Side-chain changes in a nanobody designed against an ASCH domain protein

Our target is an ASCH domain-containing protein from Enterobacterales, and the sequence we use may represent one domain of it: MISKEILAAKYPTAVYAAFGDSSELADELAELIASGVKTGSCGSLAGCIEENAFPVIGAYGIVENGSGVPVCVIRTTRLHLLRFSEMTDELARKEREGDLSLDYWKKEHQRFFEGEGTFTEDMEVIFEEFSLIERIQ

The site spans several strands and the helices and loops around them, mixing acidic, small polar and hydrophobic side chains. Facing it is a nanobody, which starts with this sequence: QLQLVESGGGLVQAGGSLRLSCTASGSTRSAGWFRQGPGKEREFVASIWTGDGSTYYVDSVKGRFTISRDNAKNTLYLQMNSLKSEDTAVYYCAAARYSAMNAYVHWGKGTRVTVSS

In silico complex, binder last:
């Protein structure tokens, strides 16, 4: 088991975050990332601008589960700027959600973006690709 | 831009109680409290999910601190009981709202808590 102090020393610039919008979803998404199969995530450009907080290629992230417990370390490898309506099967599949279809992806992300107040069919999104660096056990 | 304003800090004797408040200018997806003691790094204290109300606490405060939320007022609370001298710190409210990762990127200016022996 890696201690908080060792993790912070190893990755001093890492951002700690959970994926999803509920504790249960955060647990599910963290497991998909920690297993190495989920390699993408999508957020609104408007939200990134509002917060002045963008994904950065080469940056480390420490993924937390729904209880705020770190479960793995990722590194951002690629960013895509595109419209919600332009999302592809290939990118959507990297999020490893539901039946892996673009339709499922669009339904879930519409719900997500409506919850944050940013959704339109032509909204711009940032699709972030990342790789698993290590599991935290 | 999301604004977070803490209040409720002060001087209290060991064994006493304080209640911190944090008023947000809008809704959040997840929110929590962090603290920074003298000469120490900032540490996580507690968090709560807006969607399902699930809470998480660092071990050192479990059973003594309670995080809660009033959605109608966009206000986060931290009830701190059985305070100890090691709880002396500046307490920061933090929130996640928009980012692709729910990172805590919105921070208040902090409210000071001093626990005297």
């Amino acid at each position: 088991m890696i201690s908080k102090e060792i993790l912070a020393a190893k990755y001093p610039t890492a951002v700690y975050a959970a994926f999803g919008d509920s504790s249960e979803l955060a647990d599910e998404l963290a497991e998909l990332i920690a297993s190495g199969v989920k390699t993408g995530s999508c957020g609104s450009l408007a939200g990134c601008i509002e917060e002045n907080a963008f994904p950065v290629i080469g940056a480390y992230g420490i993924v937390e589960n729904g209880s705020g417990v770190p479960v793995c370390v990722i590194r951002t490898t690629r960013l895509h700027l595109l419209r919600f309506s332009e999302m592809t099967d290939e990118l959507a599949r990297k999020e490893r959600e539901g039946d892996l279809s673009l339709d499922y992806w669009k339904k879930e992300h519409q719900r997500f973006f409506e919850g944050e107040g940013t959704f339109t069919e032509d909204m711009e999104v940032i699709f972030e690709e990342f790789s698993l660096i290590e599991r935290i056990q | 831009q999301l604004q977070l304003v803490e209040s409720g800090g002060g001087l209290v004797q060991a064994g006493g109680s304080l209640r911190l408040s944090c008023t947000a200018s809008g809704s959040t997806r997840s929110a929590g409290w962090f603290r920074q003691g003298p000469g120490k790094e900032r540490e996580f204290v507690a968090s709560i999910w807006t969607g399902d109300g699930s809470t998480y606490y660092v071990d050192s405060v479990k059973g003594r601190f309670t995080i809660s939320r009033d959605n109608a007022k966009n206000t986060l609370y931290l009830q701190m009981n059985s305070l100890k001298s090691e709880d002396t710190a500046v307490y920061y409210c933090a929130a996640a709202r928009y980012s692709a990762m729910n990172a805590y990127v919105h921070w208040g200016k902090g409210t000071r808590v001093t626990v005297s022996s």

Numbering runs sequentially along each chain, without an antibody scheme. All the structures are predictions, and every outcome is computed at their interface rather than measured. Each variant is made from the best design so far, the incumbent, and replaces it only by ranking higher.

We begin with W49Y, and the modelled interface deteriorates. The binder's Trp49 lies against the target's Ala18, Asp21, Ser22, Ser23 and Ala26, where a loop runs into a helix, and hydrogen bonds to the backbone of Gly66. With tyrosine, the nanobody cannot be placed reliably. A single ring probably cannot cover that surface and position a hydrogen bond donor as the indole does.

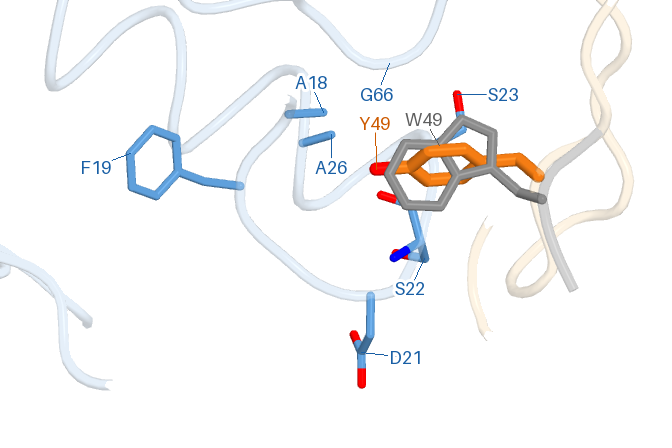
W49Y is laid onto the earlier design's pose, with the old side chain gray, the new one orange and target residues including Ala18, Ser23 and Gly66 blue. In every panel, a dashed line is a polar contact in that particular model; only those that persist from model to model count as bonds in the text.

The next variant combines R29S with A103G, and it ranks lower. The binder's Arg29 rests against the target's Asp21 and Phe112 and forms a salt bridge with Glu116, while its Ala103 only grazes the target strand from Val15 to Ala17. The variant's pose is uncertain, and this comparison alone cannot divide the cost between the changes.

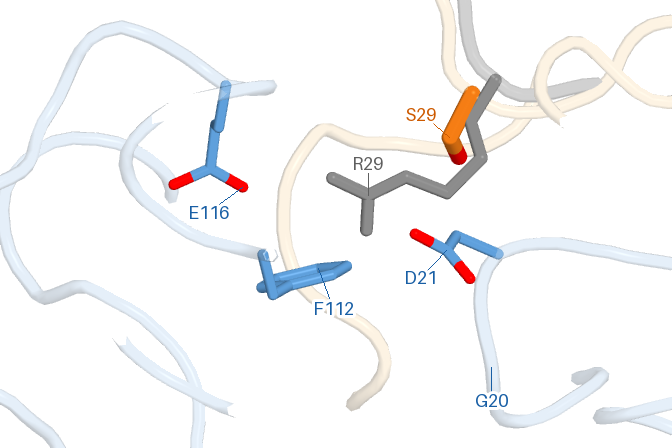
R29S is shown with the target's Gly20, Asp21, Phe112 and Glu116.

R29S on its own is also computed to be unfavorable, so the serine is enough to lower the ranking. Again there is no dependable pose to inspect. Serine is short and neutral, and presumably gives up both the reach and the charge that arginine brings to this acidic patch.

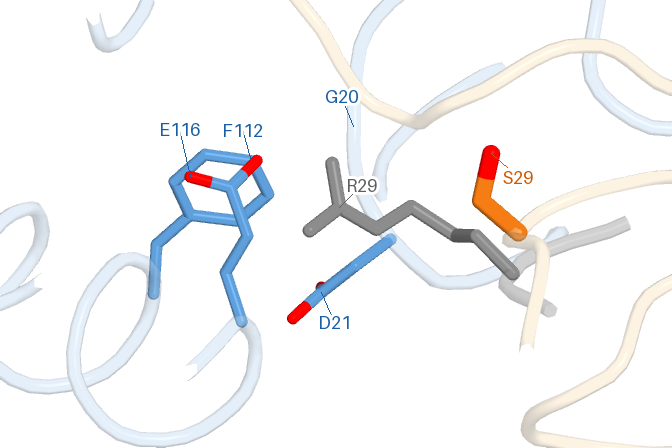
The single change R29S appears beside target residues Gly20, Asp21, Phe112 and Glu116.

With R97I, the design ranks lower. The binder's Arg97 only brushes the target's Glu51 and Glu116, and the variant has no trustworthy placement, so direct contacts explain little. A positive charge near those glutamates may help even at a distance.

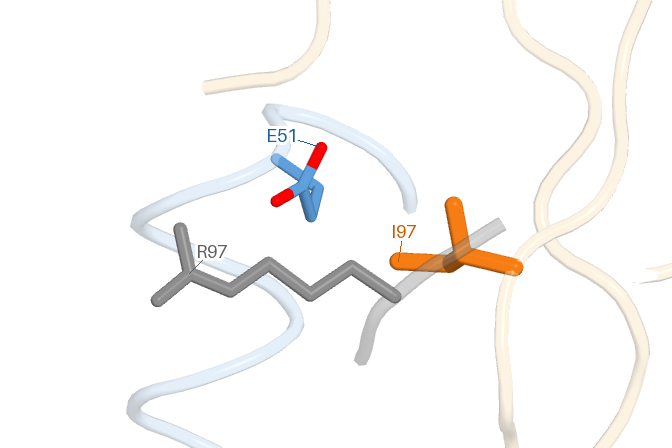
R97I is drawn next to the target's Glu51.

Now we take S30R, and the modelled interface improves greatly. The binder's Ser30 has no consistent contact with the target, whereas arginine reaches Glu64, on a target strand, and forms a salt bridge. The likely benefit is a long, positive side chain meeting a carboxylate that serine leaves unused. This variant becomes the incumbent.

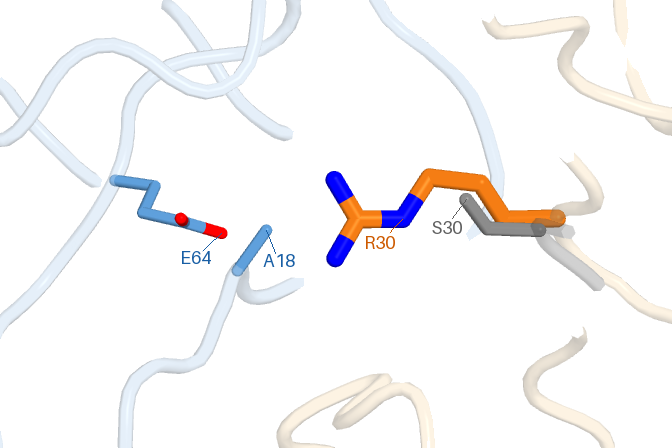
S30R is shown with target residues Ala18 and Glu64.

On this background, W49Y ranks far lower. The tryptophan's packing around the target's Asp21 to Ser23 and its bond to Gly66 give way to an uncertain pose. Apparently the new salt bridge cannot make up for losing the indole.

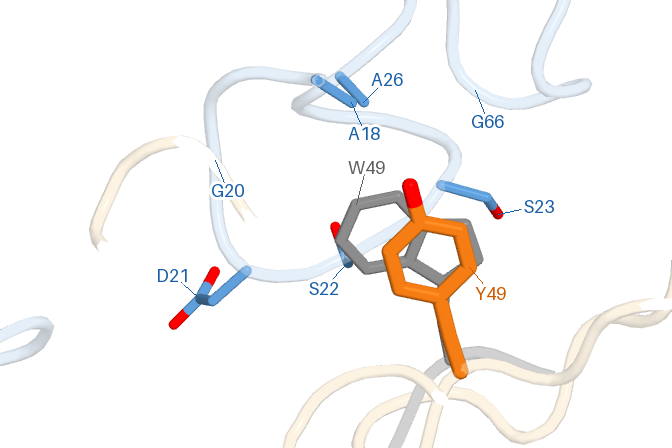
W49Y appears among target residues including Ala18, Asp21, Ser23 and Gly66.

Making R29Q and A100L together is computed to be favorable. The binder's Ala100 hardly meets the target, but leucine settles against the target strand at Ser41, Cys42 and Gly43 and against Pro55 in a loop. The binder's Gln29 gives up the salt bridge to the target's Glu116 and keeps only glancing contacts. Elsewhere, binder Trp49 gains packing with target Gly66, and binder Arg97 gains a salt bridge to target Glu50. Hydrogen bonds are lost from the binder's Ser99 to the target's Glu51, and from its Met101 and Asn102 to the target's Ala18.

Leucine filling spare room is a plausible source of the gain, but neither change is tested alone, so the credit belongs to the pair. Both are carried forward.

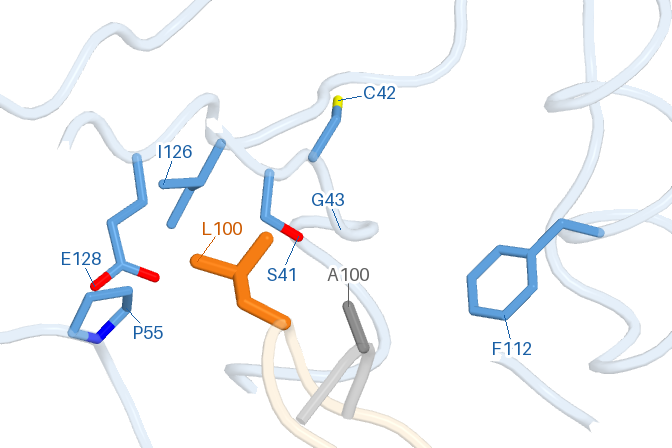
A100L is drawn with target residues including Ser41, Cys42, Gly43 and Pro55.

With R30I, the modelled interface deteriorates sharply. Isoleucine loses the salt bridge to the target's Glu64 and finds no lasting contact in its place, while some other contacts rearrange. Since both serine and isoleucine trail arginine here, charge and reach seem to matter more than simply adding bulk.

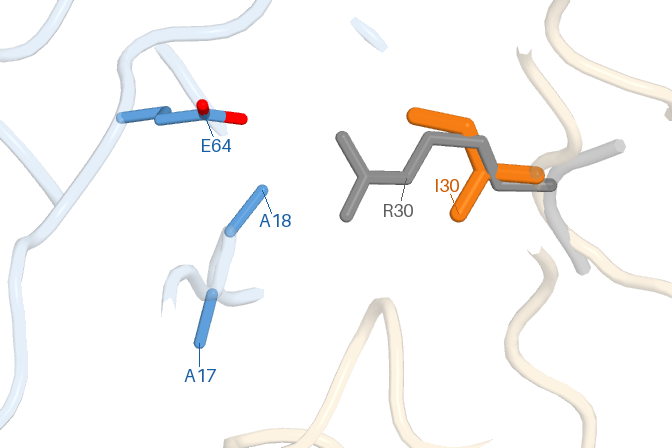
R30I is shown beside the target's Ala17, Ala18 and Glu64.

W49Y, made in the present incumbent, is computed to be strongly unfavorable. The binder's tryptophan now both packs against and hydrogen bonds to the target's Gly66, alongside its other contacts, and tyrosine again leaves the placement unresolved. The preference holds across different backgrounds, which suggests it reflects the local fit.

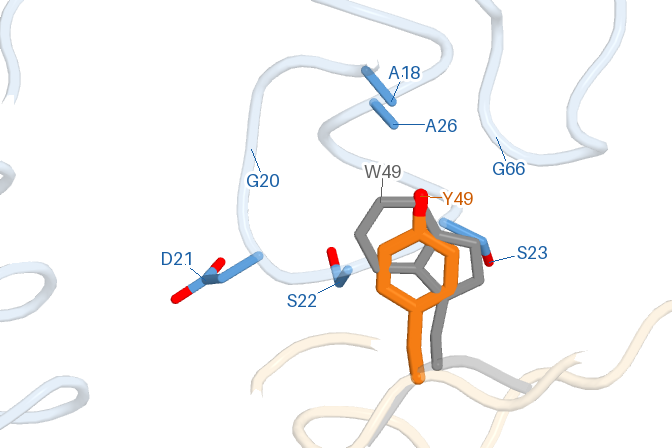
W49Y is seen against target residues including Asp21, Ser22, Ala26 and Gly66.

The V105E variant ranks far lower. The binder's Val105 sits against Glu51 on a target helix, while glutamate only skims that residue and the target's Ala53. The likely trouble is a negative charge placed beside another, together with the lost packing. New hydrogen bonds elsewhere, to the target's Ser23 and Gly20, do not compensate.

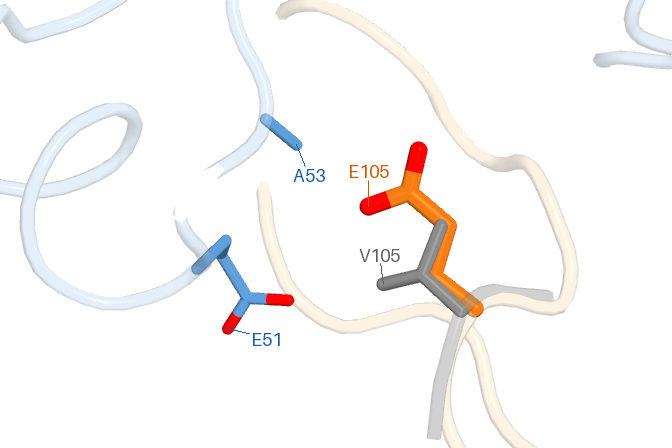
V105E appears with the target's Glu51 and Ala53.

Next come G51D and Y98V together, and the modelled interface deteriorates markedly. The binder's Gly51 has only a faint contact with the target's Asp21. Its Tyr98, however, lies against the target's helical residues Gly47, Glu50, Glu51 and Glu116, and hydrogen bonds to Glu50. Valine has neither the ring nor the hydroxyl for this, and the new aspartate could repel the target's Asp21. With both changes present and no reliable pose, either could be responsible.

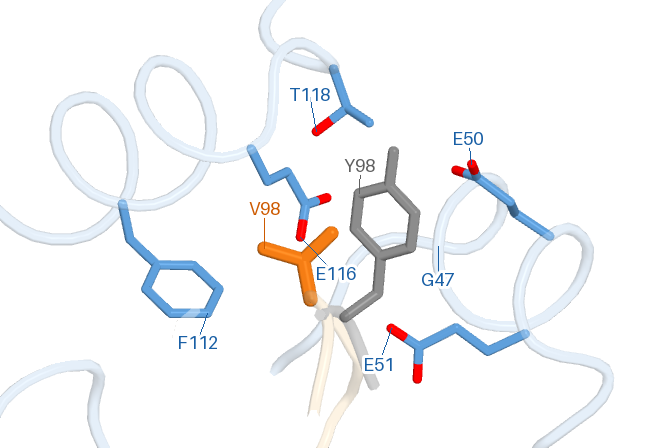
Y98V is shown among target residues including Gly47, Glu50, Glu51 and Glu116.

Pairing D52S with R97K ranks far below the incumbent. The binder's Asp52 nestles against the target's Ser22 and Ser23 and hydrogen bonds to the backbone of Ser23 and Glu24, while its Arg97 pairs with the target's Glu50. Serine removes the carboxylate, and lysine keeps the positive charge but alters its geometry. The prediction settles on no clear pose, and we cannot separate the effects.

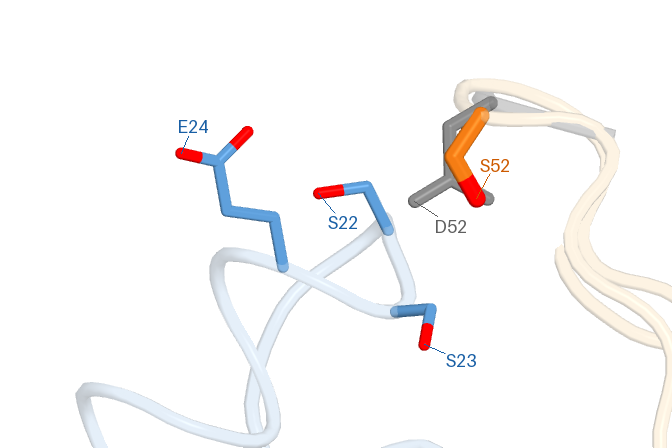
D52S is laid onto the earlier design's pose beside the target's Ser22, Ser23 and Glu24.

The combination of G51D and M101Q is computed to be highly unfavorable. Both new residues do make contacts. The binder's Asp51 meets the target's Ser22, and its Gln101 trades methionine's packing on target Ala17 for packing on Phe19 and a backbone hydrogen bond with Ala18. But the binder's Asp52 loses its contact with the target's Ser22 and its bonds to Ser23 and Glu24. Perhaps the new aspartate displaces its like-charged neighbor, although the glutamine may also contribute. Contacts gained at a changed position have to be weighed against those lost next door.

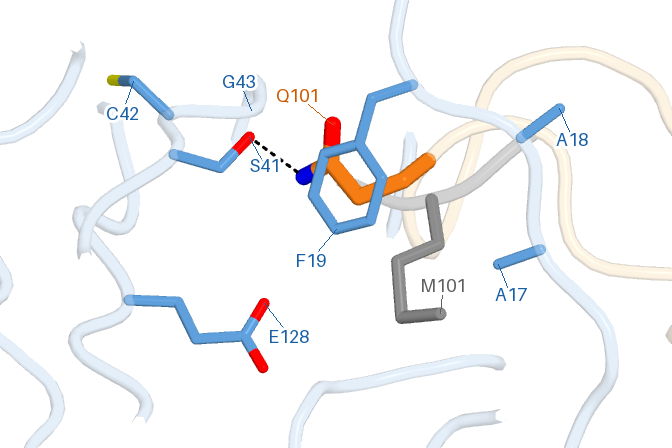
M101Q is drawn with target residues including Ala17, Ala18, Phe19 and Glu128.

Y56D lowers the ranking. The binder's Tyr56 hydrogen bonds to the target's Ser23 and lies across Ser23, Gly66 and Ser67, whereas aspartate just reaches Ser67. The shorter side chain seems unable to span the gap between that helix and loop.

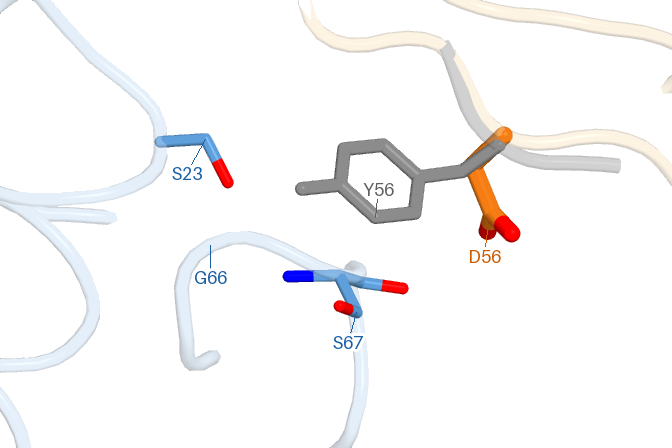
Y56D is shown with the target's Ser23, Gly66 and Ser67.

Under D52Q, the modelled interface deteriorates severely. Glutamine loses the aspartate's packing and backbone hydrogen bonds, keeping only a light touch on the target's Glu24. The pose shifts, and the binder's Trp49 and Asn102 lose their packing on the target's Gly66 and Ala18, respectively. The target's Ser23 and Glu24 begin a helix, where exposed backbone NH groups suit a short, negative side chain, and glutamine is probably a poor match in both length and charge.

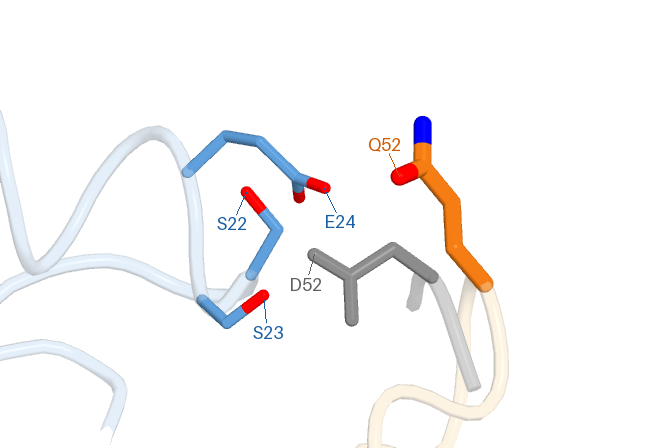
D52Q appears beside target residues Ser22, Ser23 and Glu24.

At the same position, D52G ranks lower. Glycine makes no persistent contact with the target, and binder Trp49 again loses its packing on target Gly66. The penalty is milder than with glutamine, possibly because glycine removes the bonds to the helix without also requiring room for a longer side chain.

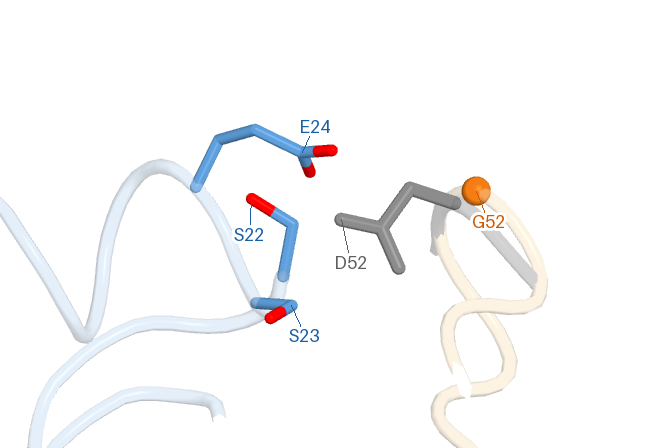
D52G is drawn with the target's Ser22, Ser23 and Glu24.

With M101R, the modelled interface improves. The binder's Met101 rests on the target's Ala17. Arginine keeps that contact, adds packing on Phe19, and reaches across the target's strands to hydrogen bond with Thr76 and form a salt bridge with Glu128. Its hydrocarbon stem appears to do methionine's job while its charged tip finds partners that neither methionine nor the earlier glutamine engages. This variant takes over as the incumbent.

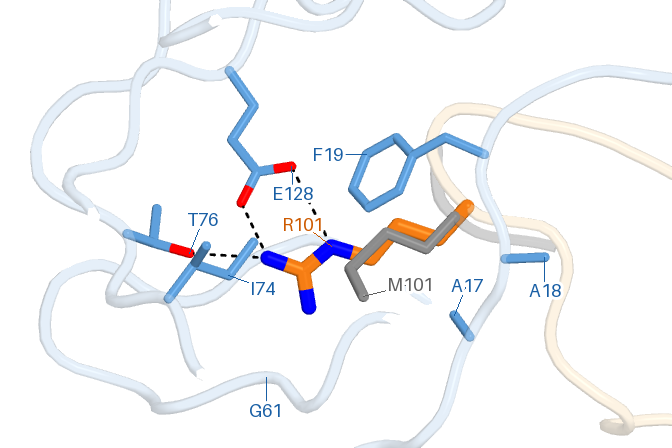
M101R is shown among target residues including Ala17, Phe19, Thr76 and Glu128.

W49I is computed to be very unfavorable. Tryptophan's broad contact, from the target's Ala18 and Ala26 across to Gly66, is replaced by a complex with no dependable pose. Isoleucine is hydrophobic and tyrosine is aromatic, yet both fall short, which suggests that this surface suits the indole's particular combination of width, flatness and hydrogen bonding.

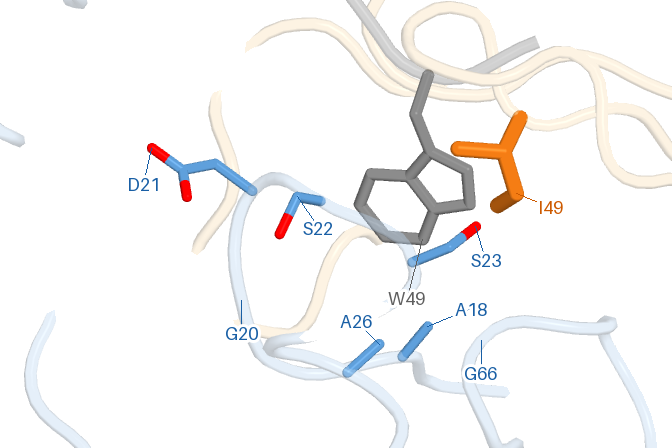
W49I is seen with target residues including Ala18, Ser22, Ala26 and Gly66.

The best design overall therefore carries R29Q, S30R, A100L and M101R. It ranks far higher than the start, and its interface is predicted with confidence. Here is its sequence: QLQLVESGGGLVQAGGSLRLSCTASGSTQRAGWFRQGPGKEREFVASIWTGDGSTYYVDSVKGRFTISRDNAKNTLYLQMNSLKSEDTAVYYCAAARYSLRNAYVHWGKGTRVTVSS

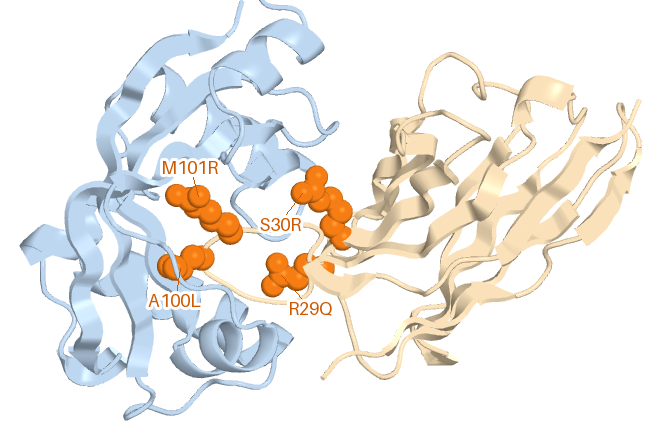
The whole final complex has the target in pale blue and the binder in pale orange, with side chains that differ from the start as orange spheres.

So what does this target want from a binder? Around the helix that begins at the target's Ser23, the predictions favor a broad tryptophan at binder position 49, a short aspartate at 52 to accept hydrogen bonds from the backbone, and a tyrosine at 56 to bridge to the neighboring loop. They also favor long, positive side chains facing the glutamates, with the binder's Arg30, Arg97 and Arg101 meeting the target's Glu64, Glu50 and Glu128, respectively.

The best model also places the binder's Leu100 against the target strand around Cys42, its Tyr98 against the acidic helices, and its uncharged Val105 beside the target's Glu51. Support for Leu100 and Tyr98 comes only from paired changes, as does the tolerance for glutamine at binder position 29, where serine ranks below arginine.

The predictions argue against shrinking the interface aromatics, lengthening or removing the side chain at binder position 52, and replacing the arginines at 30 or 97 with isoleucine. They also disfavor a new acidic residue at 56 or 105, and possibly at 51. On this acidic surface, they favor negative charge where it meets backbone NH groups, and positive charge where it can reach a carboxylate.